An isoleucine on a strand flanked by helices marks the centre of this site on a ribosomal protein L7Ae family member from Paenibacillaceae. The binder is an antibody Fv, numbered sequentially along each chain. All structures and binding outcomes here are computed predictions, not measurements.

Target: MVTGDEIVLKAIRSSEAKLVILAGDASDNTLKKFRDKCGSYKIPLVIGFDRESLGTSVGKPERVVLAVTDQGFAEMISKKMETMSEVEYIE

Starting design: VH: QVQLVQSGGEVKKPGASVKVSCKASGYDSNVFLLSWVRQAPGQGLEWMGWIFSKESGTKYAQKVQGRVSMTIDTHTSTANMELRSLRSDDTAVYYCAKFFEIVYGGLQIMIIAVWGQGTTVTVSS VL: DVVMTQSPLSLPVTLGQPASISCRSSQSLLQEGQIPVLSWFQQRPGQSPRRLIYKVSNRVSGVPDRFSGSGSGTDFTLKISRVEAEDVGVYYCMQELLEPPTFGGGTKVEIK

The two are predicted to dock like this:
């Protein structure tokens, strides 16, 4: 996984990002930026966790955005998010 | 896992207001991306609105537009839905539900993940 | 708003027998290049609804394989291959593709 606005944007542009995960409490500017970029580069985007939960998943106090770079892992997370029955946090 | 616990049932007269609270606890206990759904006795489920990202994301169903307010207190992880000018056809069980947004192929899809236990509101003269 | 119409409204079934519930939308849930977002929920007596099926035919983790969903466009079906006592309750379809999300009127499954 990679994190940080610029690092994630770079991963999106290079198609290394297979899934982008964005905090639901992100600013409107951040939401627009990643919706637009993920749309343009056809990268799936999930919005719904708070920044503390995203940070904890990568060993940090908080994070606004993550990119999953492994295709298999990204597909597994996407499938679990679509079920919505057992999502505890993103690994 | 996140859990949503709602305030207790209420009996109100027509014209009054009711405020239903919804407290999130557990992992990922934020209250952004909440939806409110109600169920009148013997009827199906009806979507009332959602709150998505603070000020710019709140949207209400047309049937209750102008009578409903949805707010969030992030310090207590508590969302509130207030319904004003109550009518007898507002008698229902009111649910809060946490959802996630998925953006895929140009679509924005709202997926309901977790439901609260429900709050019965009875409006009777 | 998209109207979701379920049939039957009541479905008495013999324990161990199959059950089939129909859901029809007033507008097609197909858009070009898109997958229908049609879900089935179960509401047991005295409980909140829970999702059984998402994206027409995918079972939520932990849902028994006796539940299956199918359909396309405007016509969707939930099947229970062998009804058990714990399957008593009301079943709802829900579309989440077109705003606002809307529910069917429900189908009450009961053991006769």
């Amino acid at each position: 996984m990679v994190t940080g606005d610029e690092i994630v944007l770079k991963a999106i542009r290079s198609s290394e990002a297979k899934l982008v995960i964005l905090a639901g409490d992100a600013s409107d500017n951040t939401l627009k930026k990643f919706r637009d970029k993920c749309g343009s580069y056809k990268i799936p985007l999930v919005i719904g966790f708070d920044r503390e939960s995203l940070g904890t998943s990568v060993g940090k106090p908080e994070r606004v955005v993550l990119a999953v770079t492994d295709q298999g892992f990204a597909e597994m997370i996407s499938k679990k998010m679509e079920t919505m029955s057992e999502v505890e946090y993103i690994e | 896992q996140v859990q949503l616990v709602q305030s207790g049932g209420e009996v109100k007269k027509p014209g009054a207001s009711v405020k239903v609270s919804c407290k999130a606890s557990g992992y990922d206990s934020n209250v952004f991306l909440l939806s409110w759904v109600r169920q009148a006795p013997g009827q199906g489920l009806e979507w009332m609105g959602w709150i998505f990202s603070k000020e710019s994301g709140t949207k209400y169903a047309q049937k209750v537009q102008g009578r409903v307010s949805m707010t969030i207190d992030t310090h207590t992880s508590t969302a509130n839905m207030e319904l004003r000018s109550l009518r007898s056809d507002d008698t229902a069980v009111y649910y809060c539900a946490k959802f996630f947004e998925i953006v895929y192929g140009g679509l924005q899809i709202m997926i309901i993940a977790v439901w609260g236990q429900g709050t019965t509101v009875t409006v009777s003269s | 708003d998209v109207v979701m119409t379920q049939s039957p409204l009541s479905l008495p079934v013999t324990l161990g027998q199959p059950a089939s519930i129909s859901c029809r939308s007033s507008q097609s849930l197909l858009q070009e290049g898109q997958i229908p977002v049609l879900s089935w929920f179960q509401q047991r007596p005295g409980q909140s609804p829970r999702r059984l099926i998402y994206k027409v035919s995918n079972r939520v983790s932990g849902v028994p394989d006796r539940f299956s969903g199918s359909g396309s466009g405007t016509d969707f079906t939930l099947k229970i291959s062998r009804v058990e006592a714990e399957d008593v309750g009301v079943y709802y379809c829900m579309q989440e593709l077109l705003e606002p999300p809307t529910f069917g009127g429900g189908t009450k499954v009961e053991i006769k």

That isoleucine is target Ile47. Heavy Leu33 packs against it, while heavy Glu101 hydrogen-bonds to its backbone and forms a salt bridge with target Arg35.

Problem: Does heavy F52S + I111L bring about stronger predicted binding than the starting design has?

Solution: No, predicted binding weakens. Heavy Phe52 only grazes target Arg35, and heavy Ile111 packs against target Met84. The variant has no reliable pose, so neither change can be singled out.

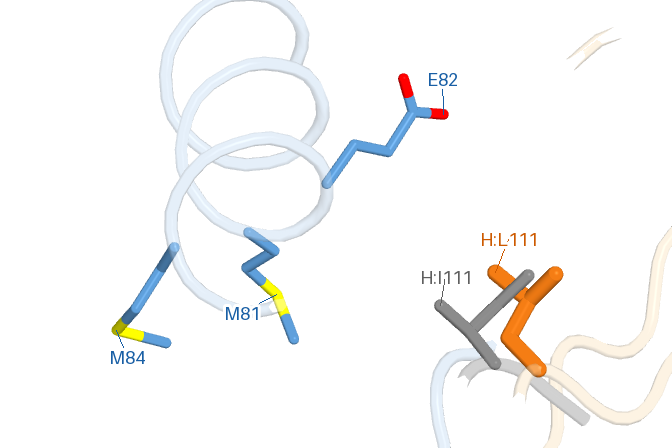
Heavy I111L near target Met81, Glu82 and Met84, with the old side chain gray, the new one orange and target residues blue. Throughout, dashed lines are the polar contacts of just the one model drawn; the text follows the consensus of the predictions, so the two can differ.

Problem: If I introduce heavy F32N, does predicted binding go down?

Solution: No, it holds about steady. The ring against target Asp25 gives way to an amide that hydrogen-bonds to the backbone of target Gly24. Heavy Asn30 gains a bond to target Phe49's backbone, but heavy Ile111 leaves target Met84, perhaps offsetting the gains. The starting design remains the running best.

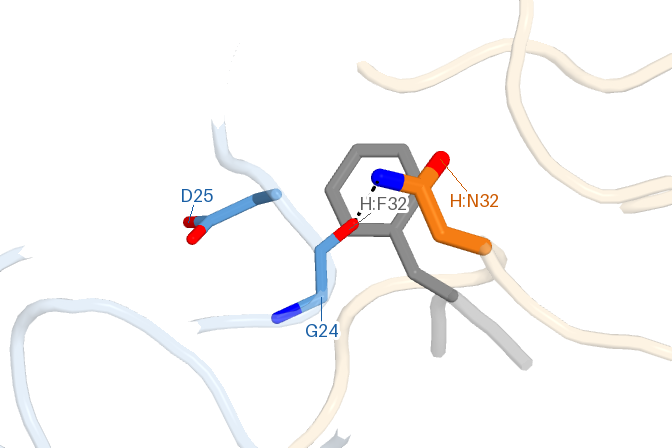
Heavy F32N beside target Gly24 and Asp25.

Problem: Does heavy I111D + light Y54S make the binder grip better?

Solution: No, it is predicted to bind worse. Heavy Ile111 covers target Met84, and light Tyr54 lies against target Glu82 and Thr83. No dependable pose emerges, though aspartate plausibly suits a methionine surface poorly.

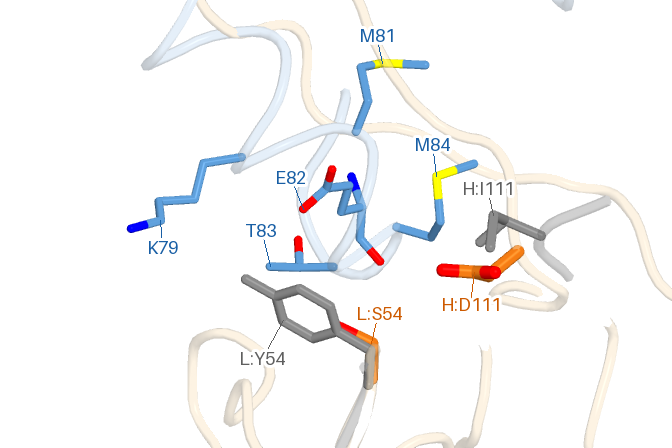
Heavy I111D and light Y54S overlaid on the earlier pose, near target Glu82, Thr83 and Met84.

Problem: Does heavy F100T + light Y54E give stronger binding than the running best?

Solution: No, modelled binding weakens. Heavy Phe100 nestles among target Gly48, Phe49, Met81 and Met84. The new pose is uncertain, but threonine may underfill that patch, and light Glu54 may repel target Glu82.

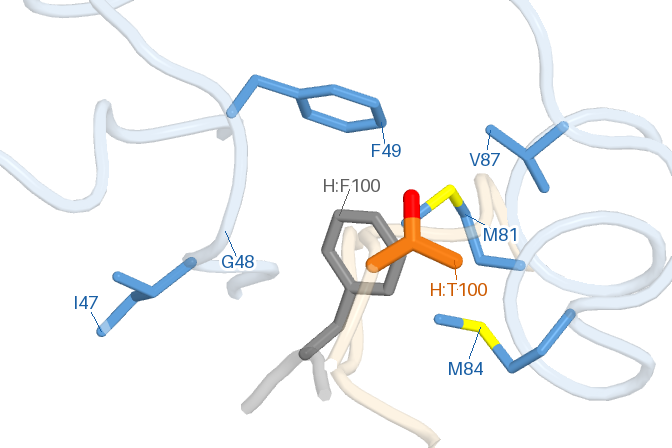
Heavy F100T overlaid on the earlier pose, near target Phe49, Met81 and Met84.

Problem: If I introduce heavy D28W + N30D, does binding go down?

Solution: Yes, it is predicted to drop. Heavy Asp28 hydrogen-bonds to target Asp50's backbone despite their like charges, and heavy Asn30 brushes the same residue. Added bulk or the relocated charge could be responsible; no trustworthy pose settles it.

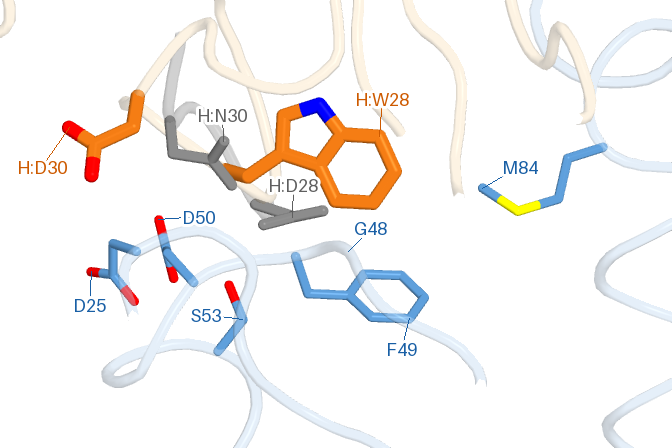
Heavy D28W and N30D near target Asp25, Phe49 and Asp50.

Problem: Does heavy D28G + F100L improve binding?

Solution: No, predicted binding is worse. Glycine removes the side chain beside target Asp50, while leucine shrinks the one against target Phe49, Met81 and Met84. Without a credible pose, their effects cannot be separated.

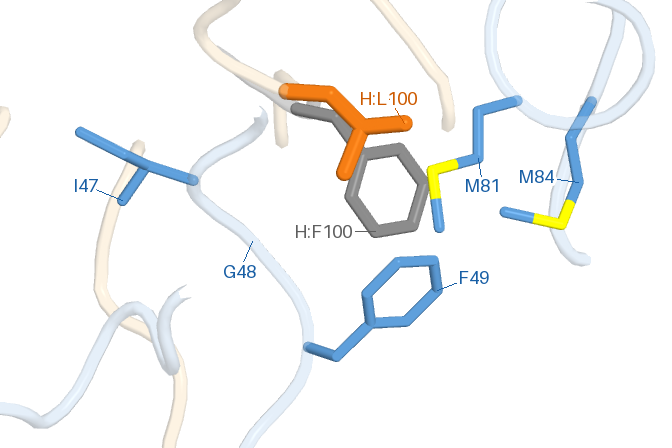
Heavy F100L near target Phe49, Met81 and Met84.

Problem: Does heavy K98Y bring about stronger binding?

Solution: No, computed binding weakens. Heavy Lys98 scarcely reaches target Gly48, and the variant's placement is unresolved, so contacts explain little. A ring may crowd the base of heavy CDR3.

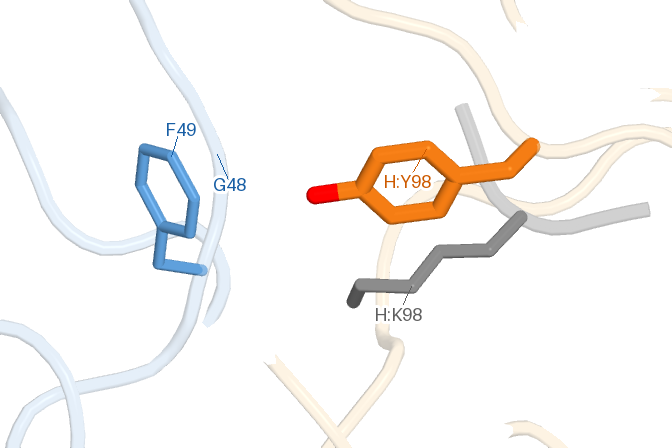
Heavy K98Y near target Gly48 and Phe49.

Problem: If I introduce heavy F32N + light Y54T, does binding go down?

Solution: No, predicted binding goes up, and this becomes the running best. Heavy Asn32 again bonds to target Gly24's backbone, while light Thr54 packs against target Thr83 but no longer Glu82. The pose shifts: heavy Ile111 leaves target Met84, heavy Gln1 meets target Ile90, and heavy Val2 and Asp28 reach target Tyr89. Since F32N alone changes little, the threonine probably enables the gain, alone or with the asparagine.

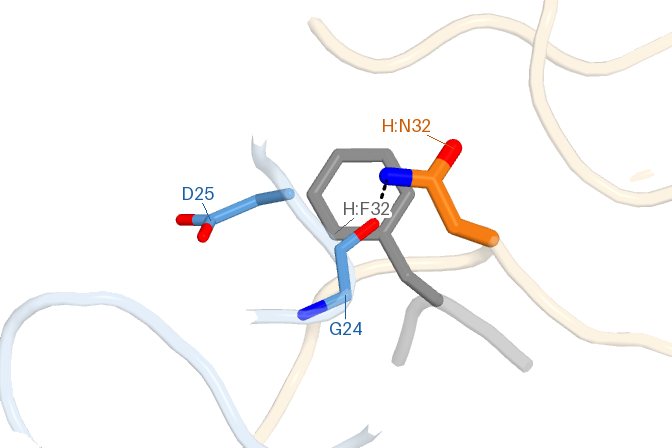
Heavy F32N beside target Gly24 and Asp25.

Problem: Does heavy F100L + A113T make the binder hold the target better?

Solution: Yes, predicted binding rises, and both changes are kept. In the shifted pose, heavy Phe100 lies against target Met81 and Tyr89; leucine packs against target Gly48 and Phe49 instead. Heavy Thr113 retains alanine's contact with target Tyr89. Leucine appeared in a weaker variant earlier, so its value may depend on the pose or its partner change.

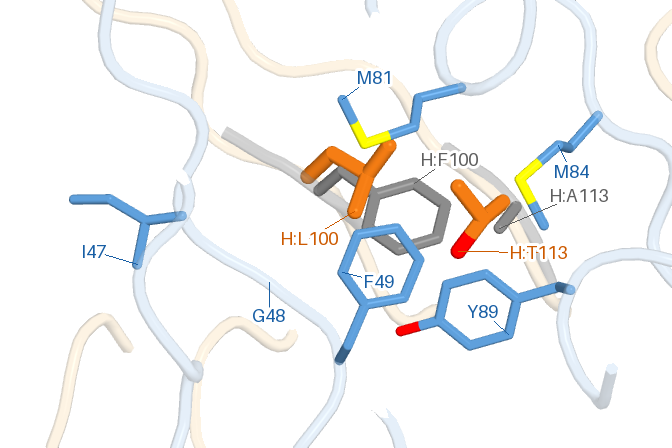
Heavy F100L and A113T among target Gly48, Phe49, Met81 and Tyr89.

Problem: Does heavy L33N give stronger binding than the running best?

Solution: No, predicted binding weakens sharply. Leucine packs against target Ile47, whereas asparagine only skims it and target Gly48. A polar amide is probably poor cover for this hydrophobic spot.

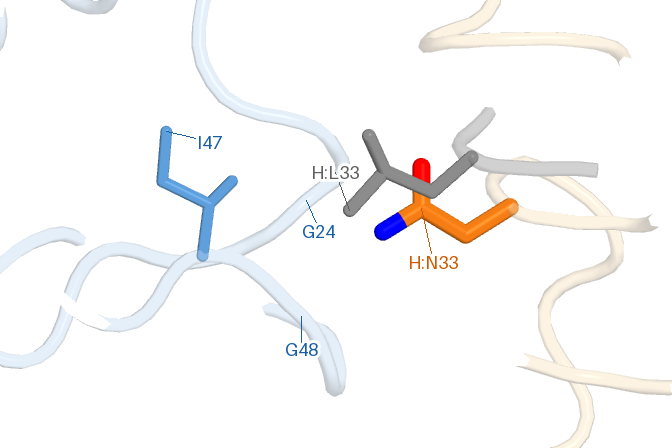
Heavy L33N beside target Ile47 and Gly48.

Problem: If I introduce heavy L33P + Y104L, does binding go down?

Solution: Yes, modelled binding drops steeply. The changes replace the leucine on target Ile47 and the ring on target Pro44, leaving no reliable pose. Proline may lack leucine's reach or distort the backbone, though its share is not isolated.

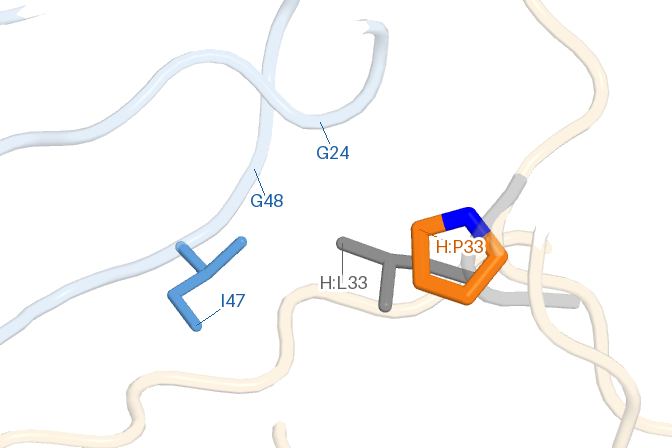
Heavy L33P overlaid on the earlier pose, near target Ile47 and Gly48.

Problem: Does light S61T improve binding?

Solution: No, predicted binding stays about the same, and serine stays. Threonine keeps the backbone bond with target Thr83 but loses the hydrogen bond to target Glu88. New packing of light Val60 against target Thr83 may compensate.

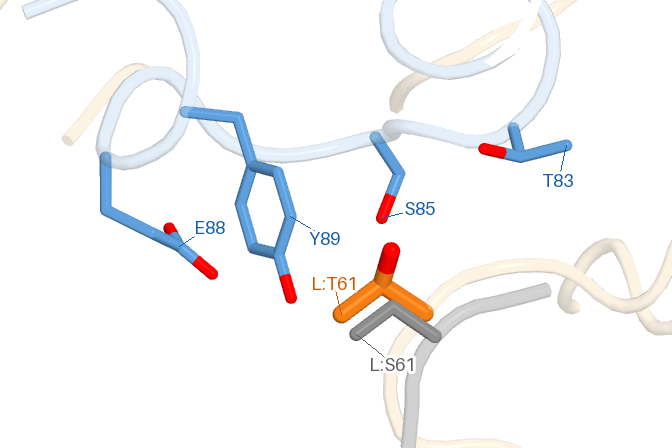
Light S61T near target Thr83 and Glu88.

Problem: Does heavy F99H + light S61K bring about stronger binding?

Solution: No, computed binding weakens. Light Lys61 rests against target Glu88 without a salt bridge and loses both of serine's hydrogen bonds, including the one to target Thr83 that threonine preserves. Heavy position 99 makes no lasting target contact either way, but could matter indirectly.

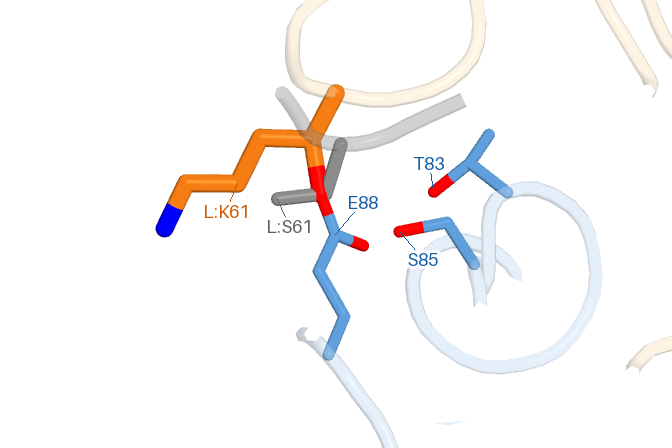
Light S61K near target Thr83 and Glu88.

Problem: If I introduce heavy D28G + N30S, does binding go down?

Solution: No, predicted binding holds roughly steady, and the running best stands. Glycine removes a like charge beside target Asp50, along with its packing. Serine gives up the packing on target Asp25 and the bond to target Phe49's backbone. Charge relief and a new bond from heavy Tyr27 to target Thr56 may balance these losses.

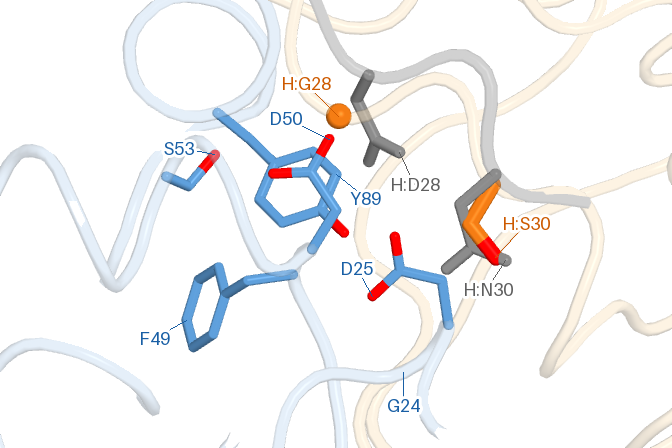
Heavy D28G and N30S near target Asp25, Phe49 and Asp50.

Problem: Does light V60D make the binder grip better?

Solution: Yes, predicted binding goes up, giving a new running best. Valine touches target Ser85; aspartate packs against target Thr83, and light Arg51 gains a hydrogen bond to target Glu82's backbone. The benefit may be indirect, since the aspartate forms no salt bridge with the target.

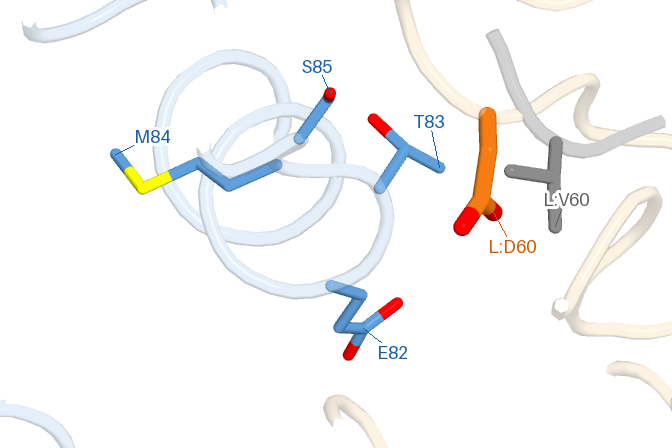
Light V60D near target Glu82, Thr83 and Ser85.

Problem: Does heavy K54G + I111V give stronger binding than the running best?

Solution: No, predicted binding is far weaker. Neither original residue steadily touches the target. Glycine now grazes target Asp28 and Leu31, and valine grazes target Glu82. Heavy Leu33 loses its packing on target Ile47, suggesting that the changes disturb the loops' support.

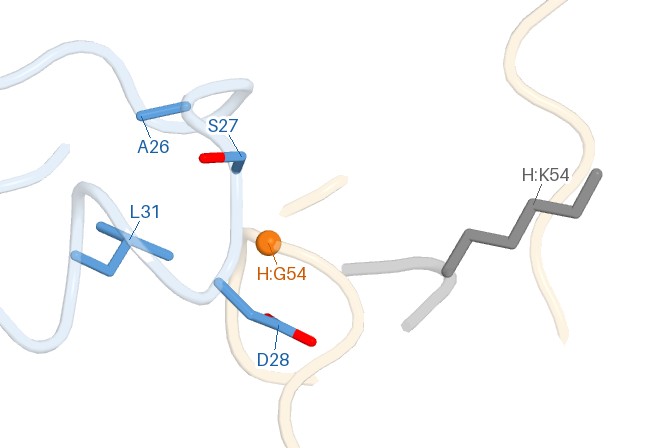
Heavy K54G near target Asp28 and Leu31, with the old binder overlaid on the new pose.

Problem: If I introduce heavy N30S + light T54Y, does binding go down?

Solution: Yes, it is predicted to drop. Heavy Ser30 trades target Asp25 and Phe49 for Asp50, and light Tyr54 again packs against target Glu82 and Thr83. The pose shifts, pulling heavy Leu33 off target Ile47 and breaking heavy Asn32's bond to target Gly24. The ring may drive this shift, though serine could contribute.

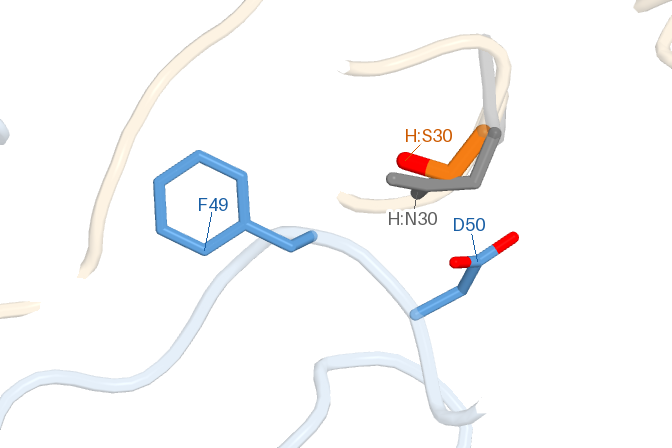
Heavy N30S near target Phe49 and Asp50, with the old binder overlaid on the new pose.

The best design overall carries heavy F32N + F100L + A113T and light Y54T + V60D. It has a confidently modelled interface and far stronger predicted binding than the start.

Final design: VH: QVQLVQSGGEVKKPGASVKVSCKASGYDSNVNLLSWVRQAPGQGLEWMGWIFSKESGTKYAQKVQGRVSMTIDTHTSTANMELRSLRSDDTAVYYCAKFLEIVYGGLQIMIITVWGQGTTVTVSS VL: DVVMTQSPLSLPVTLGQPASISCRSSQSLLQEGQIPVLSWFQQRPGQSPRRLITKVSNRDSGVPDRFSGSGSGTDFTLKISRVEAEDVGVYYCMQELLEPPTFGGGTKVEIK

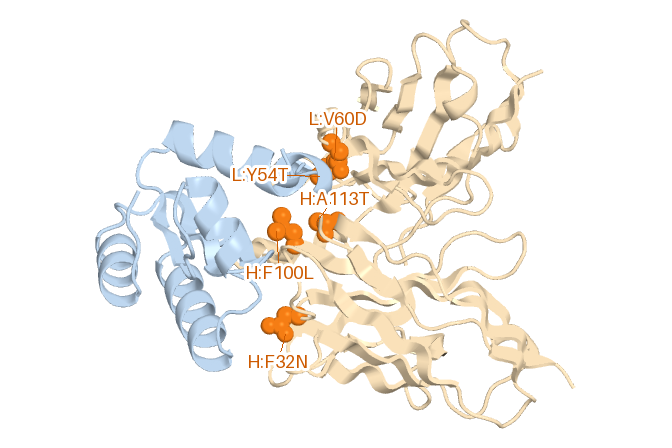
The final complex, with the target pale blue, the binder pale orange and changed side chains as orange spheres.

For this target, the predictions favor hydrophobic cover on the strand and hydrogen bonds around it. Leucine at heavy 33 covers target Ile47, and leucine at heavy 100 suits target Phe49 in the final pose. Heavy Glu101 and Val103 pair with the backbone of target Ile47 and Leu45, with the glutamate also engaging target Arg35. These two and heavy Tyr104, on target Pro44, are not tested individually.

At the edges, the predictions favor small polar side chains: asparagines at heavy 30 and 32 for the backbone of target Phe49 and Gly24, and threonine, aspartate and serine or threonine at light 54, 60 and 61, near target Thr83. Light Lys55 supplies a positive charge for target Glu82.

They argue against asparagine or proline at heavy 33, a ring at heavy 98 or light 54, and trimming heavy Lys54 and Ile111 together, however little those two touch the target.